# Mutations in a minibinder designed against a TRM112-like protein

The starting design was a 79-residue minibinder directed at the multifunctional methyltransferase subunit TRM112-like protein of Atta colombica.

Target sequence: MKLLTHNMLTSRAMKGVTVGYPLKIIARDIRVSEVDFNPEYIARIIPKLDWTVLWKAAESIGHVGELPQILIEDFETNEDFLKKAHHILLEVEVINGDLLCPESGRKFPINDGIPNMLLNEDEI

Starting binder sequence: NVFQELFKIAANFVKQAKGAFDISEKELKSFDVENLDEKSLKDLLLLIKKKGIDPKRYRQLMHTLSRPEEFFGFDIPIQ

Backbone model:
């Protein structure tokens, strides 16, 4: 699971859950791999993120590096910043672990980098 | 890429929620799994909308993927 994907996932489908975002990450296995850098794509993505959630997620798994906690001004033309964001968003993958609902504590297992978001019938 | 991850989340959901979707294995295999992109994810979500038998499971998946729809600006009708 890439951290870009984590920024998008909620547990709001769960019965009785009103605050299902962000999901907590329990990372057991992390892989870092190279992904081709596209600065225009990263610059287009950044305004759509919850940046605070991304930064805290990266910190929680020990991969925040030198990423600024607050989104910097004029980031669209700052290649060093875009490279740091690209690395955190796309190159850091949680291969095995869990996602936890912050309200209910419900675990969603991550296997081979893919979270299983299916709930039981009595949970919906 | 992220579309591949989101596609696999949705496709695995459909497979595991047996009987909730009238989607054949042939229909799922029609996607090029080596080149999954934004269009592939959008096409899968449209197929799920069209072929959902159980409204409860359909709503569960769409709630789970509500931020991806907002994030990528998909124009997918919600029941």

The binder sat on the target mainly through helices 1 and 4. Helix 1 lay against the target's N-terminus and the loop from I114 to L118. Helix 4 ran from the target's E121 and I124, past A13 and M8, to I45, K48 and L49.

All structures and effects on binding described here came from computational prediction and are plausible estimates, not measurements. Each mutant was built from and compared with the reference, the best design up to that point.

## I to E at position 9

Binder I9, in helix 1, packed against target L9 and P115. Mutating it to E was predicted to weaken affinity greatly. The mutant could not be placed on the target with confidence, so its contacts were unknown. A carboxylate is costly to bury, which probably made it a poor partner for this nonpolar patch.

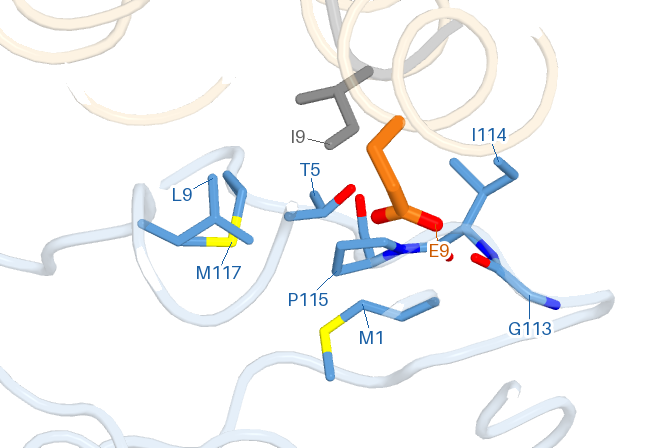
I to E at position 9, laid onto the earlier pose near target L9, P115 and M117, with the old side chain gray, the new one orange and target residues blue. The close-ups each come from a single predicted structure, whose polar contacts are dashed; a bond that most other predictions lack is treated as absent in the text.

## H to L at position 63 and E to L at position 69

Both positions lay in binder helix 4, where H63 rested on target A13 and E69 had no persistent target contact. The binder bearing both mutations was predicted to engage the target far more tightly and became the reference. L63 still packed on A13, and its backbone formed a hydrogen bond with target T10, while L69 remained out of contact. Leucine may have suited the small nonpolar A13 and stabilized the helix, but neither mutation was tested alone.

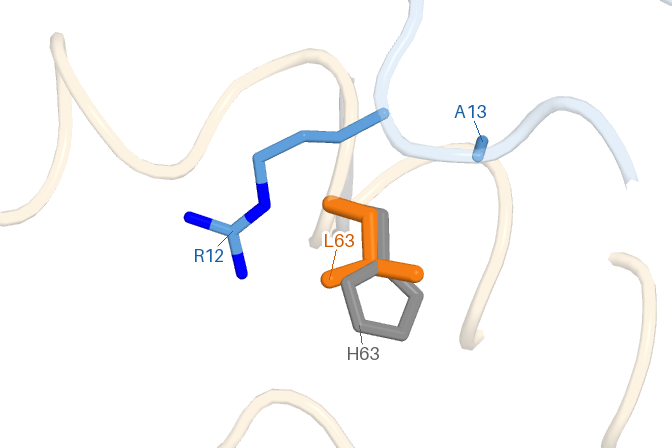
H to L at position 63, beside target R12 and A13.

## Q to I at position 60

Binder Q60, in helix 4, packed against target A13, L119 and I124 and hydrogen-bonded to the M117 backbone. The predicted outcome of the mutation was a loss of engagement, and it was not kept. I60 retained A13 and I124 but lost L119 and the hydrogen bond. The bonds from binder L63 to target T10 and binder R67 to the target N7 side chain also disappeared. A shorter, branched side chain apparently could not match glutamine's reach or polar tip.

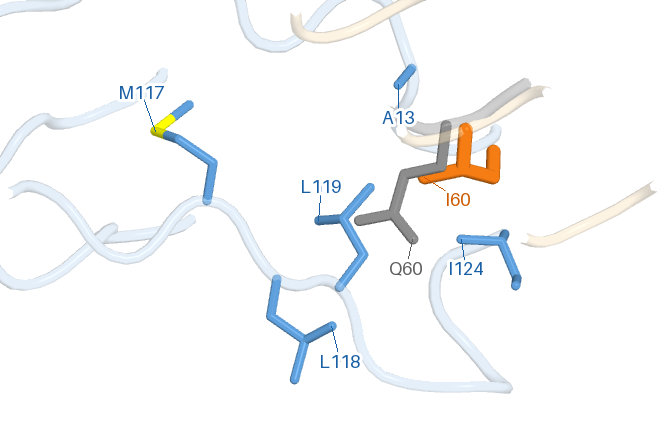
Q to I at position 60, among target A13, M117, L119 and I124.

## F to Y at position 71

Binder F71, in helix 4, packed against target M8, I45, K48 and L49, with a hydrogen bond from its backbone to K48. The tyrosine mutant had lower predicted affinity than the reference and was set aside. Y71 lost both the L49 contact and the hydrogen bond. The added hydroxyl probably fitted poorly in this largely nonpolar pocket.

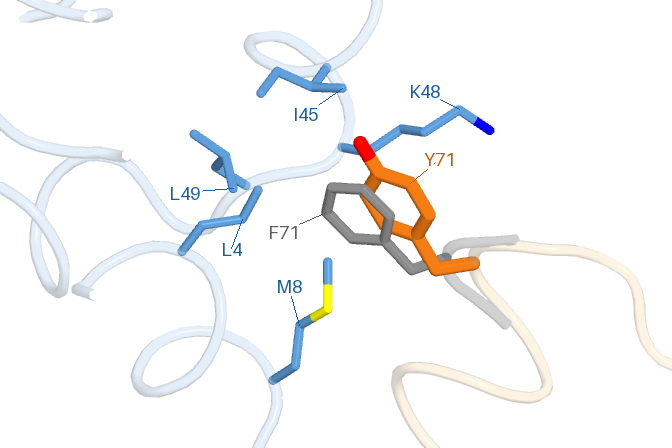
F to Y at position 71, with target L4, M8, I45, K48 and L49.

## P to A at position 68

Binder P68 lay within helix 4 and touched target M8. For the alanine mutant, binding was expected to be stronger, and it became the reference. A68 made the same contact, and binder E5 gained packing against target T5. Proline lacks the backbone NH that a regular helix uses, so relief of helical strain was a plausible cause.

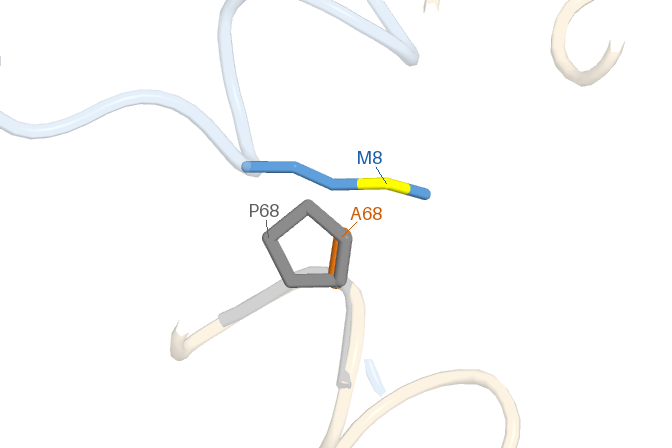
P to A at position 68, next to target M8.

## E to K at position 5

Binder E5, in helix 1, packed against target M1, K2, T5 and I114 and hydrogen-bonded to T5 and the K2 backbone. It also lay near the like-charged target E93. With lysine in its place, the modelled complex weakened, and the reference stood. K5 formed a salt bridge with E93 but gave up the original packing and hydrogen bonds. Those interactions were apparently worth more than the new charge pair.

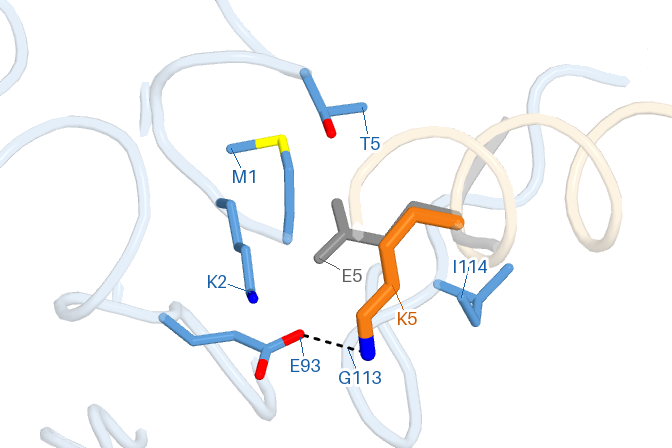
E to K at position 5, with target M1, K2, T5, E93 and I114.

## I to E at position 9 in the updated reference

In this background, binder I9 packed against target L9, P115 and M117. The mutation was again predicted to weaken affinity greatly and was dropped. E9 touched M117 and hydrogen-bonded to its backbone but lost L9 and P115. The polar contact probably could not repay the lost hydrophobic packing and the cost of burying a charge.

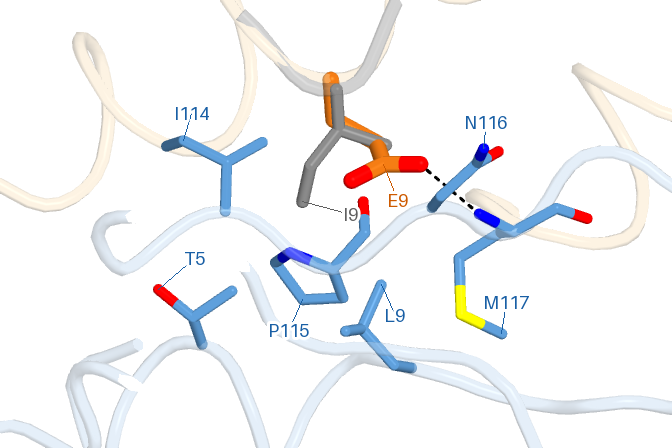
I to E at position 9, near target L9, P115 and M117.

## F to W at position 71

Binder F71 here contacted target L4, M8, I45 and K48. The binder bearing tryptophan was predicted to engage the target less tightly and was not retained. W71 kept the backbone hydrogen bond to K48 and touched L49, but lost I45. Together with the tyrosine result, this suggested a pocket that matched phenylalanine better than a larger ring with a polar group.

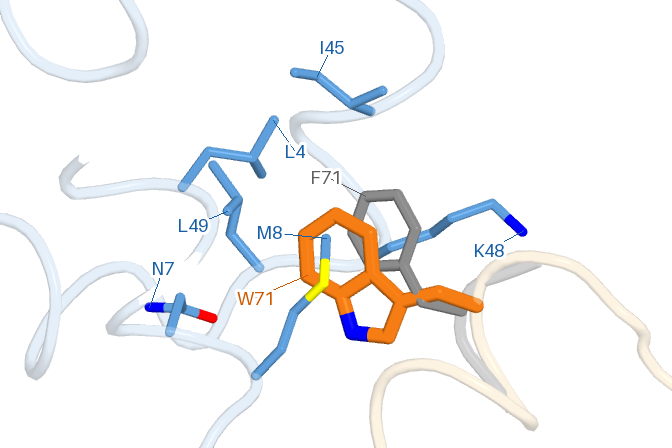
F to W at position 71, among target L4, M8, I45, K48 and L49.

## Q to K at position 60

Binder Q60 packed against target A13, L119 and I124. The computed outcome of introducing lysine was a large loss of engagement, so glutamine stayed. Like isoleucine, K60 contacted A13 and I124 but not L119. It also brought a charge to these nonpolar side chains without gaining a salt bridge, which may explain the greater penalty.

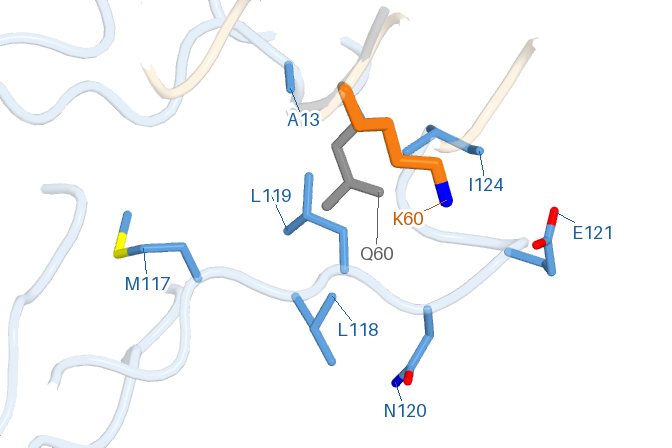
Q to K at position 60, with target A13, L119, E121 and I124.

## A to V at position 68

Binder A68 rested on target M8. The valine mutant had a predicted affinity similar to that of the reference, which was kept. V68 also packed on M8, while binder V2 and E5 lost their packing against target T5. The position seemed to tolerate a slightly larger side chain without benefiting from it.

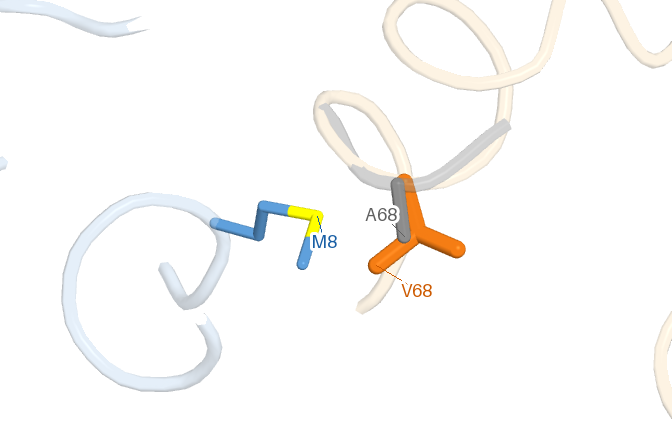
A to V at position 68, beside target M8.

## L to F at position 44

Binder L44 lay in helix 3 and made no stable contact with the target. For the phenylalanine mutant, binding was expected to be stronger, and it became the reference. F44 was also out of contact, so the interface did not explain the gain. An effect on the binder's own packing was possible but unproven.

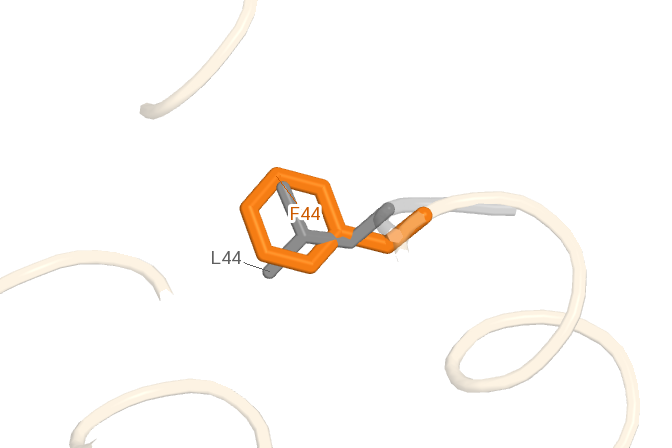
L to F at position 44, with no target residue close enough to be drawn.

## Q to E at position 60

Binder Q60 still lay against target A13, L119 and I124. With glutamate there, the modelled complex weakened greatly, and the mutation was discarded. The binder shifted on the target, and E60 left L119 and I124, packing on T10, S11 and A13 and hydrogen-bonding to T10 and the R12 and A13 backbone. Binder V2 also lost target L4 and T5. Because glutamate and glutamine are nearly identical in shape, charge was the likely cause.

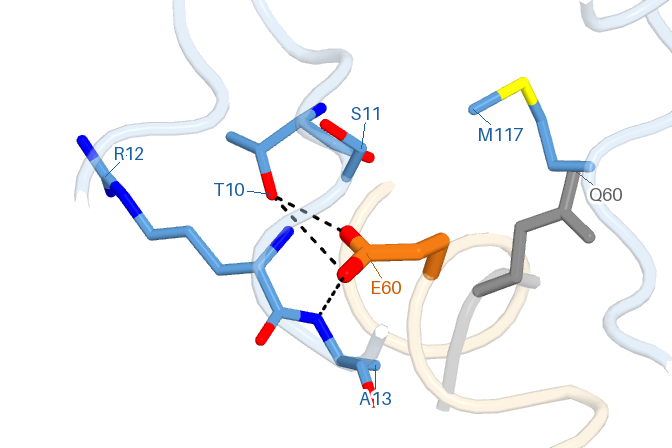
Q to E at position 60, with the old binder laid onto the new pose near target T10, S11, R12 and A13.

## E to P at position 5

Binder E5 packed against target M1, K2 and I114 and hydrogen-bonded to T5 and the K2 backbone. Proline was predicted to weaken affinity and was not adopted. P5 only grazed T5, and binder I9 lost target M117. As with lysine, losing glutamate's hydrogen bonds and packing probably outweighed removing the repulsion from target E93.

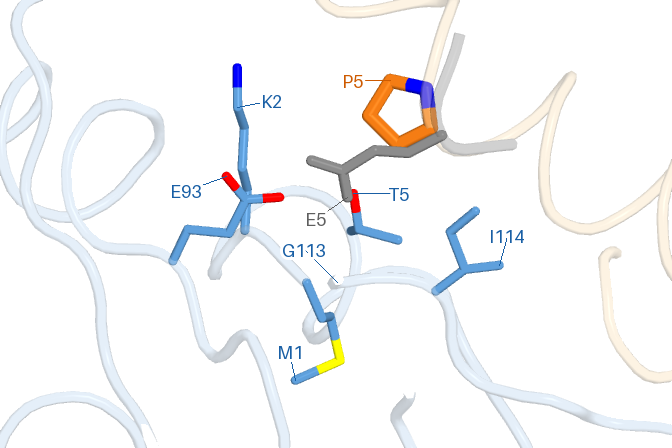
E to P at position 5, near target M1, K2, T5, E93 and I114.

## Q to R at position 60

This mutation replaced binder Q60, again in contact with target A13, L119 and I124. The binder bearing arginine was predicted to engage the target far less tightly, leaving the reference unchanged. R60 lost L119, as every other replacement had, and binder Q16 lost its hydrogen bond to target N116. The site appeared to accept charge of either sign poorly.

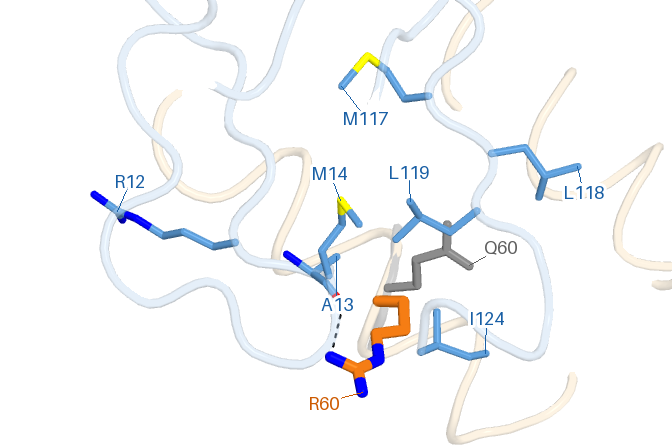
Q to R at position 60, among target R12, A13, L119 and I124.

## T to F at position 64

Binder T64, in helix 4, packed against target M117. The predicted outcome of placing phenylalanine there was a large loss of engagement, and threonine was retained. F64 touched target T10, S11, A13, F108, M117 and L119, but binder I9 lost target M117 and binder F71 lost target L49. Despite its broader contact, the ring probably crowded the middle of the interface and disturbed the fit on either side.

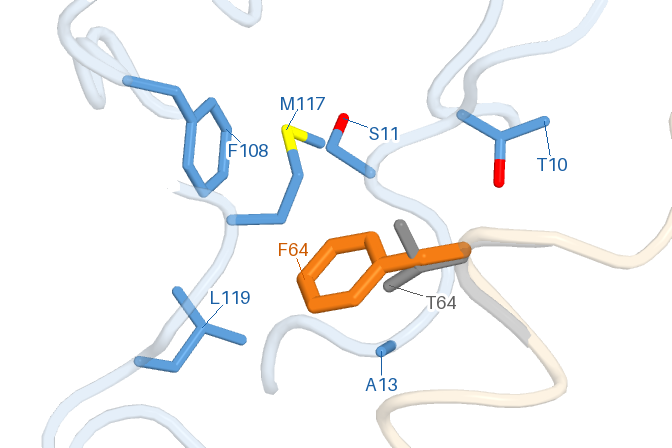
T to F at position 64, with target T10, S11, A13, F108, M117 and L119.

## Q to M at position 16 and F to Y at position 72

Binder Q16, in helix 1, hydrogen-bonded to target N116, and binder F72, in helix 4, packed on target M8. The double mutant had a predicted affinity similar to that of the reference and was not carried forward. M16 traded the hydrogen bond for packing on N116 and L118, while Y72 kept M8. Both changes may have been tolerated, although opposing effects could have cancelled.

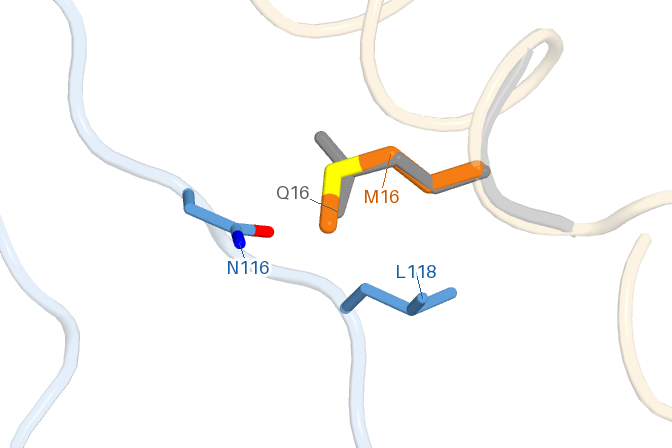
Q to M at position 16, beside target N116 and L118.

## D to P at position 54

Binder D54 sat in the loop before helix 4, near the like-charged target E121. For the proline mutant, binding was expected to be much weaker, so aspartate stayed. P54 had no lasting target contact, and binder R57 lost its packing on target I124. Aspartate often caps the start of a helix, so proline may have disturbed the positioning of helix 4 even as it removed the repulsion.

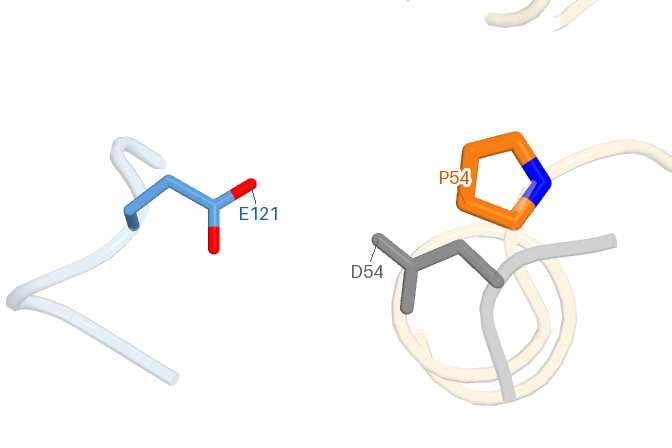
D to P at position 54, near target E121.

## A to W at position 68 and F to M at position 71

Binder A68 touched target M8, and binder F71 packed against target L4, M8, I45, K48 and L49, with its backbone hydrogen-bonded to K48. Owing to the paired mutations, the modelled complex weakened greatly, and neither was kept. W68 touched target T5 as well as M8, while M71 lost L49 and the hydrogen bond. Binder E5 also lost target I114, and binder I9 lost target M117. Crowding by tryptophan, loss of the phenyl ring, or both could have been responsible.

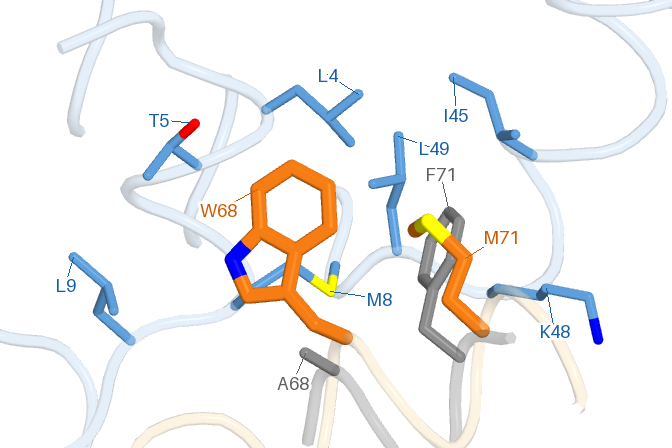
A to W at position 68 and F to M at position 71, with target L4, T5, M8, I45, K48 and L49.

## A to L at position 17

Binder A17, in the loop after helix 1, only brushed target L118. Leucine was predicted to weaken affinity greatly and was rejected. L17 was just as marginal at the interface, and elsewhere binder Q16 gained packing on L118 and binder S66 a hydrogen bond to target R12. These contacts did not account for the loss.

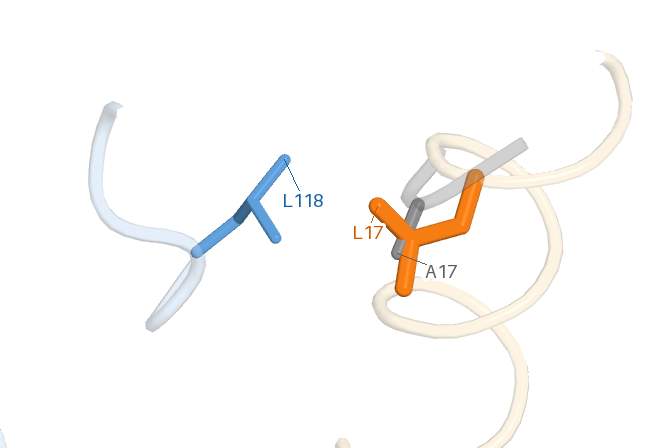
A to L at position 17, near target L118.

## The final design

The best design carried H to L at position 63, E to L at position 69, P to A at position 68 and L to F at position 44. It was predicted to bind far better than the starting design, and its interface was modelled with confidence.

Final binder sequence: NVFQELFKIAANFVKQAKGAFDISEKELKSFDVENLDEKSLKDFLLLIKKKGIDPKRYRQLMLTLSRALEFFGFDIPIQ

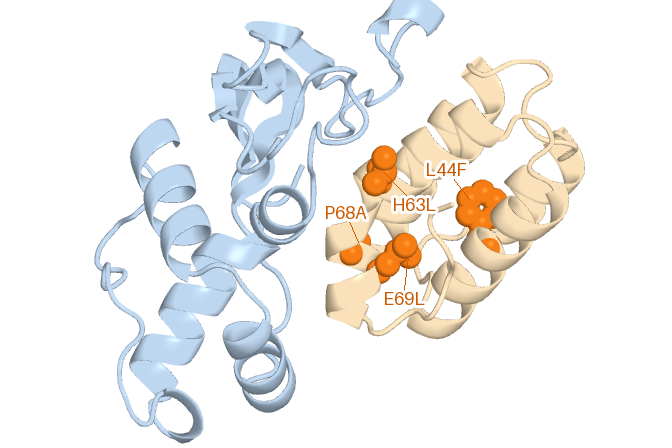
The final complex, with the target pale blue, the binder pale orange and the side chains that differ from the start as orange spheres.

## What the predictions favored at this target

In binder helix 1, the predictions favored nonpolar I9 against target L9, P115 and M117, and glutamate at position 5 to hydrogen-bond with the target's N-terminal residues. In helix 4, they favored neutral Q60 against target A13, L119 and I124, a compact residue at 64, alanine or valine over proline at 68, and F71 in the pocket formed by target L4, M8, I45, K48 and L49. Leucines at binder positions 63 and 69 were favored as a pair, and F44 helped without touching the target. Binder R57, paired with target E121, and binder R67, hydrogen-bonded to target N7 and Y21, supplied polar contacts but were never varied.

The predictions disfavored glutamate at binder position 9, any tested charge at 60, larger rings at 71, added bulk at 17 or 64, and proline at 5 or 54. Removing a nearby like charge or adding contacts was not enough in itself. Overall, the modelled interface rewarded closely fitting side chains on a binder whose helices were left undisturbed.